# A nanobody interface with a DUF3795 domain-containing protein

The starting design was a 122-residue nanobody (VHH) set against a largely helical face of its target, a DUF3795 domain-containing protein. All structures and binding effects described here were computed, not measured.

Target sequence: MGLEELKELKELTAPCGLDCFNCPFYLANDNEELRKQIQAGALSGGYTLSEGEAVCKGCRRENGLIPIRRTHELGLCKVYKCISLKDIESCADCSDFPCDNLHPWADLASVVPHNTKVYNLALIRKMGLEKWAQEKAKSVRETYFNHKFDI

Starting binder sequence: EVQLQASGGGLVQAGGSLRLSCAASGSKFLVFYMAWYRQSPGKERELVAKSDLVSTYYADSVKGRFTISNDAAKNTVDLQMNSLKPEDTAVYYCNANVFTPPSSDDGGLDVWGQGTQVTVSS

This is the structural model for those sequences.
């Protein structure tokens, strides 16, 4: 993986372990049909998203205040705030890992993609960011989405 | 709060067809995905089919017979069930993962509809 790809990978891996490079909101930056589906669903659900609000650049580039948090006045992400106060880049680098901010229930993590966070962080700690992104990130997301894992 | 309303269950002969429908309603929400689960007496609830904006999934036992369709503009999901077998007899539950601020920090909230009975007689 080249230097520019590695920099992009670091930017698109959330401090909490989410693989933003596989997220529909991130992919919608380059997929108009996906963006329109997001906008249509939001409208049916009672609010309007502009084109810029229906996509996401990842929390690192959005400084912890991704568009959905801004449009709903949810404030700064707790994990993003925490890693910033500790002056670390990721929960994978945290001596308190795993903590209650990463508790499966604390983040409504009964469902994809948030139920992948702690496993992703553990994989990143074991095998490194690049190998995790190449070998695991997508398959973990798919396994969790399908509720199916082979022995 | 977000609610799921499911309809379309009933009694049908083996080899027949049914169509289940589920609609999400409420105030200020975004649906990330919708799914159908089923549960037979004495068994665990199992995922039957799931659909989001980029992917679909079917349990092996229903592939080729069931089709899930999602209408994002209406926040509805339908399950077309063809070539029904007695082993498809179950209570079918609609499920959605939704974002509904301010009750959620940044994740999805699981919402479940009431079950609808599907009975396939031999």
């Amino acid at each position: 993986m080249g230097l520019e790809e590695l920099k992009e990978l670091k930017e698109l891996t959330a401090p909490c372990g989410l693989d933003c490079f596989n997220c529909p909101f991130y992919l919608a930056n380059d997929n108009e049909e996906l963006r329109k589906q997001i906008q249509a669903g939001a409208l049916s659900g009672g609010y309007t998203l502009s084109e810029g609000e229906a996509v996401c650049k990842g929390c690192r580039r959005e400084n912890g205040l991704i568009p959905i948090r801004r449009t709903h006045e949810l404030g700064l992400c707790k994990v993003y705030k925490c890693i910033s106060l500790k002056d670390i880049e990721s929960c994978a680098d945290c001596s308190d890992f795993p903590c209650d901010n990463l508790h499966p229930w604390a983040d409504l993590a009964s469902v994809v993609p948030h139920n992948t966070k702690v496993y992703n962080l553990a994989l990143i700690r074991k095998m490194g960011l690049e190998k995790w992104a190449q070998e695991k990130a997508k398959s973990v997301r798919e396994t969790y989405f399908n509720h199916k894992f082979d022995i | 709060e977000v609610q799921l309303q499911a309809s379309g269950g009933g009694l049908v002969q083996a080899g027949g067809s049914l169509r289940l429908s589920c609609a999400a309603s409420g105030s200020k929400f975004l649906v990330f995905y919708m799914a159908w689960y089923r549960q037979s007496p004495g068994k665990e609830r199992e995922l039957v089919a799931k659909s989001d904006l980029v992917s679909t999934y079917y349990a092996d036992s229903v592939k080729g017979r069931f089709t899930i369709s999602n209408d994002a503009a209406k926040n509805t999901v339908d399950l077309q069930m063809n070539s029904l077998k007695p082993e498809d007899t179950a209570v079918y539950y609609c499920n959605a993962n939704v974002f509904t601020p301010p009750s959620s920090d940044d994740g999805g909230l699981d919402v479940w509809g009431q079950g609808t009975q599907v009975t396939v007689s031999s």

Numbering is sequential along each chain and follows no antibody scheme. Target residues are always labelled as such, and all others belong to the binder.

In CDR1, the backbones of K28 and F29 hydrogen-bonded to target G45, while L30 and F32 rested on target F25. CDR2 placed L53 against target L34 and I38, and K50 against target F145 and H147. From CDR3, F99 reached target I68, H72 and L74. The framework added hydrogen bonds to target G41 and S44 and a salt bridge to target K148.

Each candidate was made from and compared with the working design, meaning the best design up to that point.

## Contacts across the three loops

The first candidate was L30D/D52V/N97L. L30 had packed against target F25 and A42, while D52 grazed target F145 and N97 grazed target V111. Much weaker binding was computed, and no reliable pose emerged. Placing a carboxylate against a nonpolar patch was a plausible cause, although the substitutions could not be judged separately.

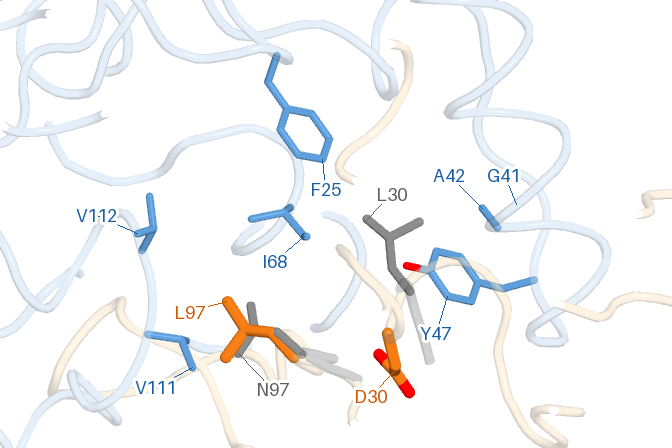
L30D and N97L are overlaid on the earlier pose near target F25, A42 and V111, with old side chains gray, new ones orange and target residues blue. These views use one predicted model apiece and draw its polar contacts as dashes; the text goes by what most predictions agree on, which may be fewer bonds.

In D52S/F99Y/D105L, the change at D52 was joined by two in CDR3. F99 had lain against target I68, H72 and L74, and D105 had made a backbone hydrogen bond to target R69, near the like charge of target D107. Versus the working design, this candidate was predicted to bind far worse. It could not be placed with confidence, so any penalty for burying the tyrosine hydroxyl remained conjecture.

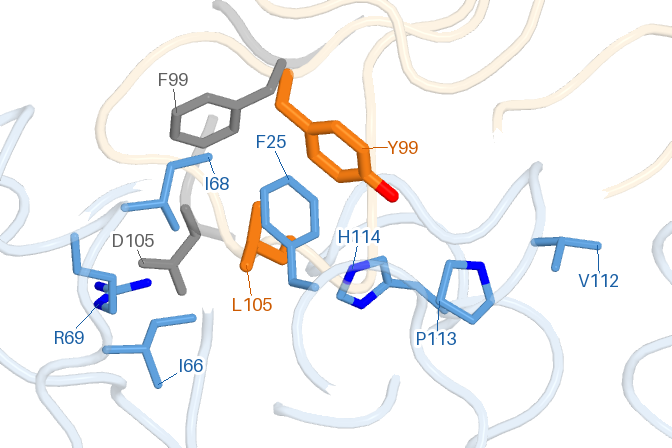
D105L and F99Y are overlaid on the earlier pose beside target I68, R69 and V112.

K28I/F99M exchanged the same phenylalanine for methionine and also replaced K28, which had leaned on target Y47 while bonding to target G45. Predicted binding strength was far lower than for the working design. No dependable pose was found, and the loss of the lysine, the ring or both could have been responsible.

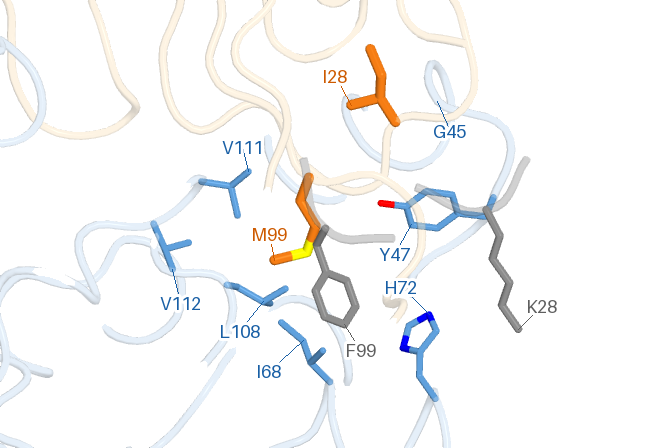
F99M and K28I are shown with target G45, Y47, I68 and H72.

Y57T/S104G/D110S altered a tyrosine that packed on target N146, along with S104, which brushed target L74 and L108, and D110, which brushed target V111. With these substitutions, binding was expected to stay about level, and they were not kept. T57 lightly touched target E142 and N146, G104 had no steady partner, and binder S110 just reached target S110. The original side chains probably contributed little in this setting.

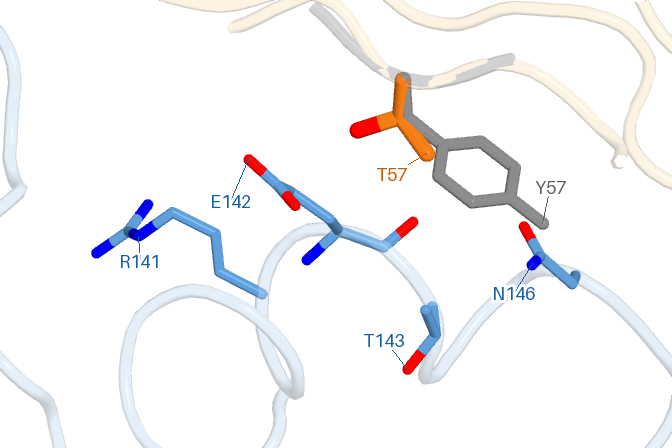
Y57T is shown near target E142 and N146, with the old binder overlaid on the new pose.

## CDR1 and CDR2 along the target helices

K28L changed only the lysine beside target G45 and Y47. The substitution was predicted to be strongly destabilizing for binding, and it left no trustworthy pose. Leucine can make the same backbone hydrogen bond, so that contact did not explain the loss. Together with the K28I candidate, the result suggested that lysine's charge or long, unbranched shape mattered.

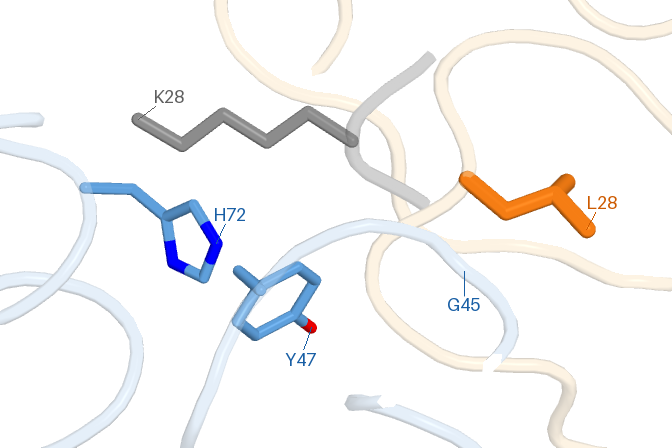
K28L is overlaid on the earlier pose beside target G45, Y47 and H72.

L53V shortened a side chain that had rested on target L34 and I38. The calculation gave weaker binding. V53 touched target P24 and L34 but no longer target I38. Elsewhere, A73 lost its backbone hydrogen bond to target S44, while F99 gained contact with target L108. Leucine's extra reach probably helped seat the binder along this helix.

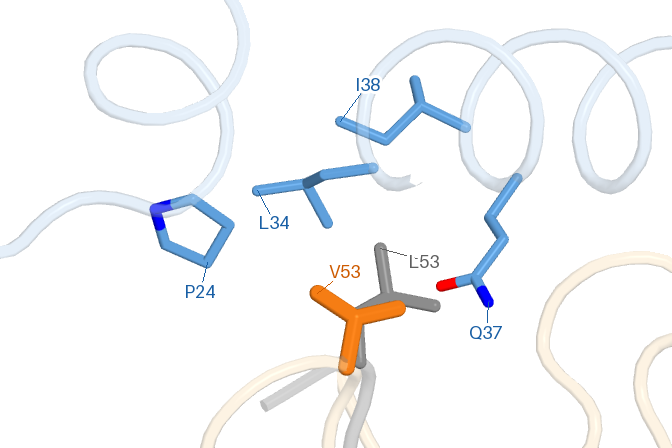
L53V is shown among target P24, L34, Q37 and I38.

## CDR1 and the outer reaches of CDR3

F29M/P101L replaced F29, which both packed on and bonded to target G45, and P101, which lay against target H72. Compared with the working design, the pair was modelled as binding far worse, with no reliable placement on the target. Losing either the aromatic ring or proline's restraint on the backbone might have disturbed a loop.

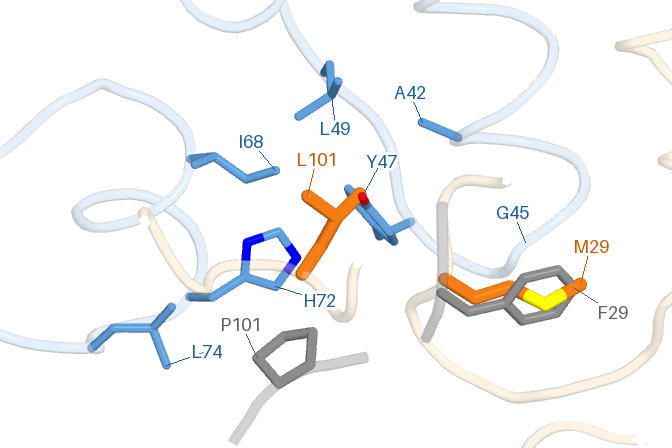
F29M and P101L are overlaid on the earlier pose near target G45, Y47 and H72.

S55D/D105Y/G108N removed the aspartate near target R69 and D107. It also changed S55, which skimmed target F145, and G108, which skimmed target L108 and V111. Modelled binding strength seemed level with the working design, so the starting sequence remained in use. D55 formed a salt bridge with target K138, Y105 packed against target L108, and N108 made no lasting contact. The cost of stripping water from the new charge pair may have offset its benefit.

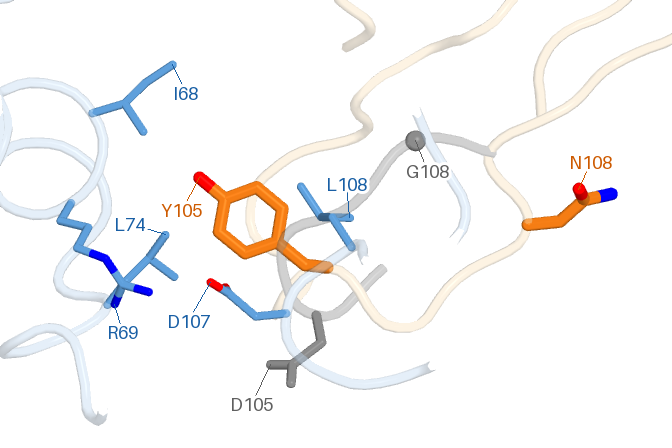
D105Y and G108N are shown near target R69, D107 and L108, with the old binder overlaid on the new pose.

L30F enlarged the CDR1 leucine that touched target F25 and A42. Binding was expected to increase, and this candidate became the working design. F30 kept both partners and also reached target I38, G41 and Y47. Elsewhere, D52 gained a salt bridge with target R141, and D105 no longer sat close to target D107. The single substitution accounted for the gain, most likely because its ring filled a nonpolar hollow that leucine had only partly occupied.

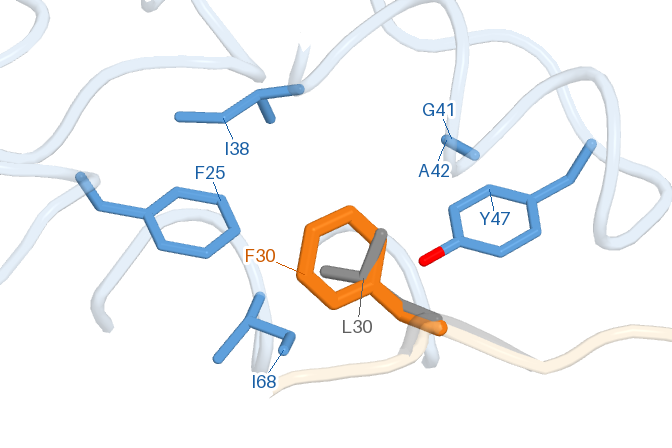
L30F is shown with target F25, I38, G41, A42 and Y47.

F29Q/S51F/G107S replaced the phenylalanine on target G45 and two residues with no steady target contact. The predicted effect on binding was severely destabilizing, and no pose could be assigned with confidence. Like the F29M candidate, it hinted that the ring at position 29 mattered, although a bulky residue at position 51 could also have distorted CDR2.

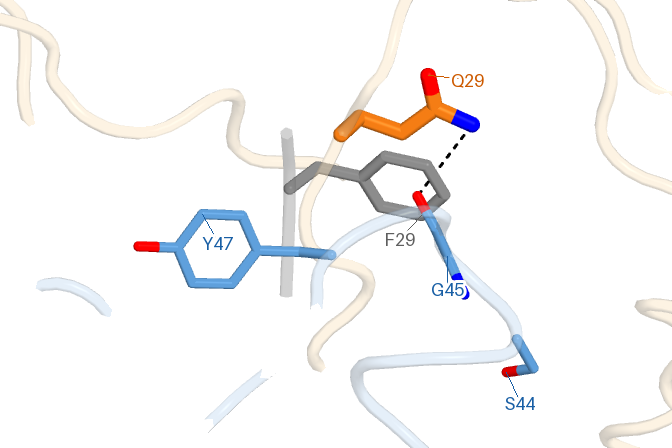
F29Q is shown beside target S44, G45 and Y47.

F30I/L53W changed the ring nestled among target F25, I38 and Y47, together with the leucine that now lay on target L34, Q37 and I38. Far weaker binding was computed, without a dependable pose. Isoleucine may have underfilled the hollow, or tryptophan may have crowded the helix.

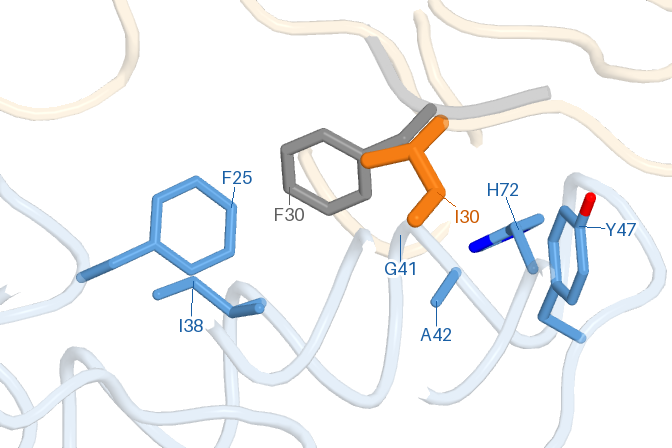
F30I is shown among target F25, I38, A42 and Y47.

S104T added a methyl group to a CDR3 residue that only grazed target L108. Versus the working design, it was predicted to bind about equally well and was not carried forward. T104 held no steady contact, consistent with a position at the margin of the interface.

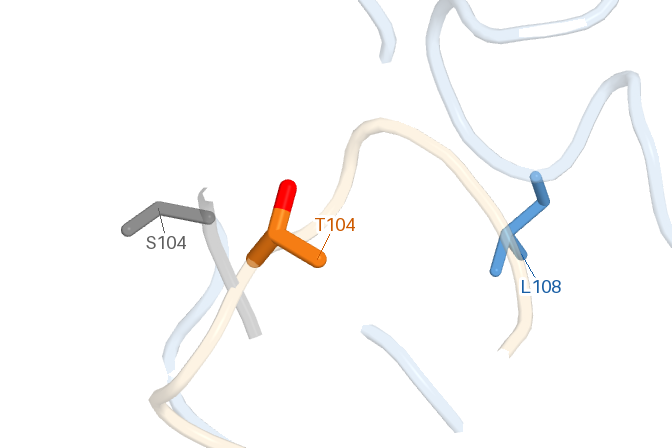
S104T is shown near target L108.

## The CDR3 base and the CDR2 face

F99L/T100P changed the phenylalanine on target I68, H72 and L74 and its neighbour, which had no regular partner. Predicted binding strength was higher than for the working design, and both substitutions were kept. L99 retained the same partners, and P100 lightly touched target H72.

The pose also shifted. F32 regained target F25 and D60 regained its salt bridge with target K148, while F30 lost contact with target G41 and P101 with target H72. Proline may have stiffened the loop in a useful shape, or leucine may have fitted more easily, but neither was tested alone.

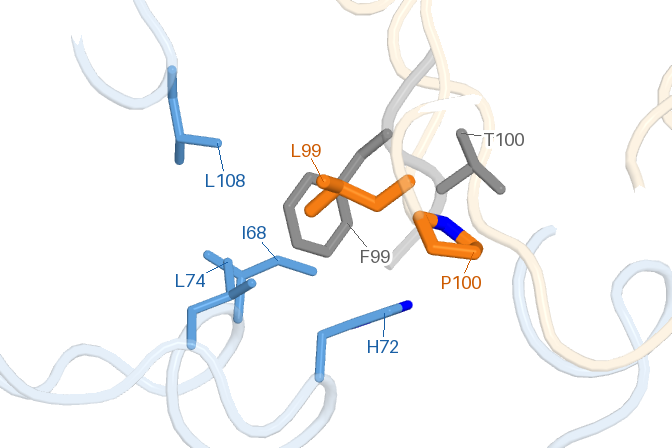
F99L and T100P are shown with target I68, H72, L74 and L108.

D52T/V54D/G107K came next. D52 had formed a salt bridge with target R141 and packed on target F145, V54 had touched target P24 and L34, and G107 had brushed target W105. Once these substitutions were made, binding was expected to increase, and all three entered the working design. T52 stayed on target F145 without the salt bridge, D54 kept only target P24, and K107 grazed target L108.

In CDR1, K28 gained packing and a backbone hydrogen bond with target H72, and F30 recovered target G41. Contacts were lost between F32 and target I68, L53 and target L34, and S55 and target F145. The substituted residues' own contacts did not explain the gain, which may have come from a reseating of CDR1.

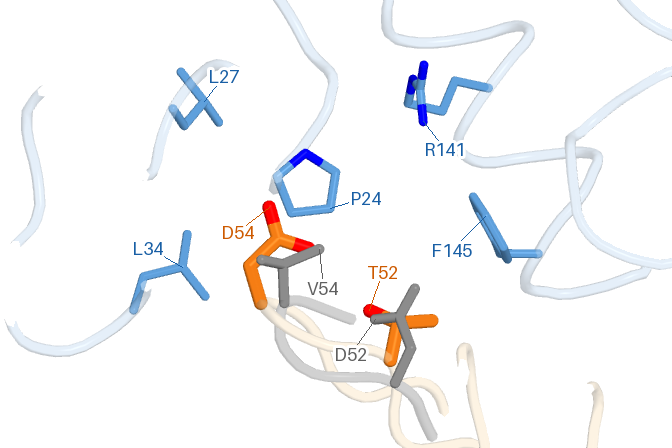
V54D and D52T are shown with target P24, L34, R141 and F145.

L99V shortened the leucine that now packed against target I68 and H72. The substitution was predicted to destabilize binding and was set aside. V99 kept both partners, but K28 no longer packed on target H72, while Y37 gained a hydrogen bond to target H147. Valine, being shorter and branched nearer the backbone, probably fitted the same surface less snugly.

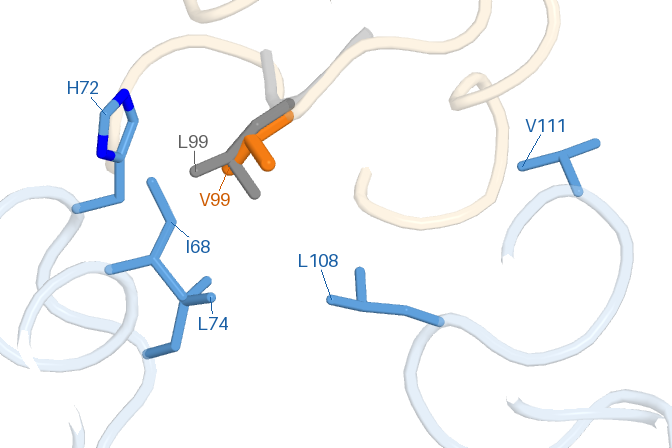
L99V is shown near target I68, H72 and L74.

## The nonpolar patches and their rim

F30V/Y57L/L99N altered all three loops. F30 had occupied the hollow by target F25 and Y47, Y57 had rested on target F145 and N146, and L99 had covered target I68 and H72. Much weaker binding was computed, and no credible pose remained. Shrinking one nonpolar anchor while making another polar was a likely cause, though the share of each substitution was unknown.

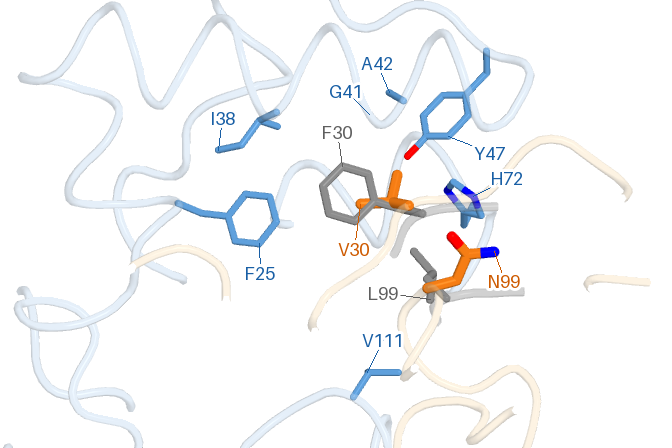
F30V and L99N are overlaid on the earlier pose near target F25, I38, Y47 and H72.

D110E lengthened an acidic CDR3 side chain that had no steady target contact. Against the working design, it was modelled as binding about equally well and was not adopted. E110 only just reached target S110, probably too faint a contact to matter.

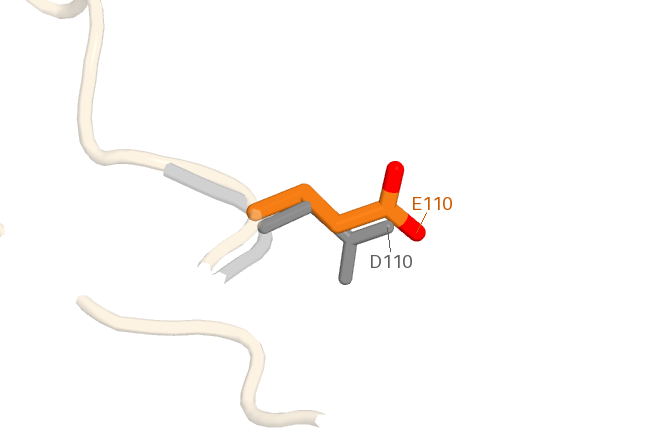
D110E is shown with no target residue close enough to be drawn.

## The assembled interface

The best design overall carried L30F/D52T/V54D/F99L/T100P/G107K. It was predicted to bind far better than the starting design, and its interface was modelled with confidence.

Final binder sequence: EVQLQASGGGLVQAGGSLRLSCAASGSKFFVFYMAWYRQSPGKERELVAKSTLDSTYYADSVKGRFTISNDAAKNTVDLQMNSLKPEDTAVYYCNANVLPPPSSDDKGLDVWGQGTQVTVSS

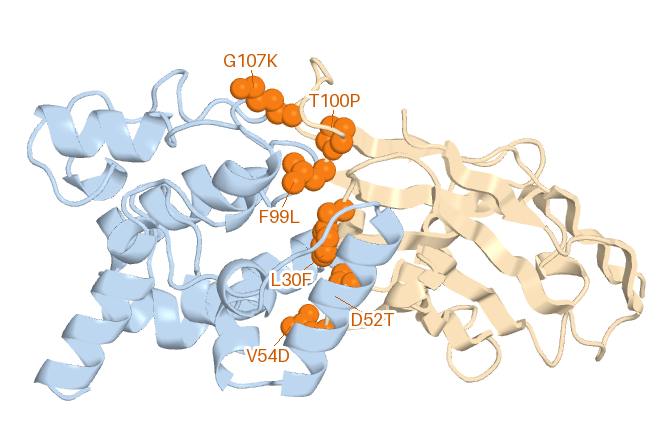
The final complex is shown with the target pale blue, the binder pale orange and the side chains that differ from the start as orange spheres.

The predictions favored a binder anchored by well-fitted nonpolar side chains. The clearest was phenylalanine at position 30, set among target F25, I38, G41, A42 and Y47. Leucine was preferred to valine both at position 53, against target I38, and at position 99, against target I68 and H72. L99 with P100 was favored as a pair, and T52, D54 and K107 only as a group.

The models also favored keeping lysine at position 28 and, less certainly, phenylalanine at 29, where the binder's backbone met target G45. Polar contacts from K50 to target F145 and H147, D60 to target K148, and A73 and N75 to target S44 completed the interface, although these positions were never varied.

The changes to avoid were an aliphatic replacement for K28, shortening of either leucine and, on the evidence of combined substitutions, small or polar residues at position 30 and polar ones at 99. Candidates that varied the rim at positions 104, 105, 108 and 110 brought no predicted gain.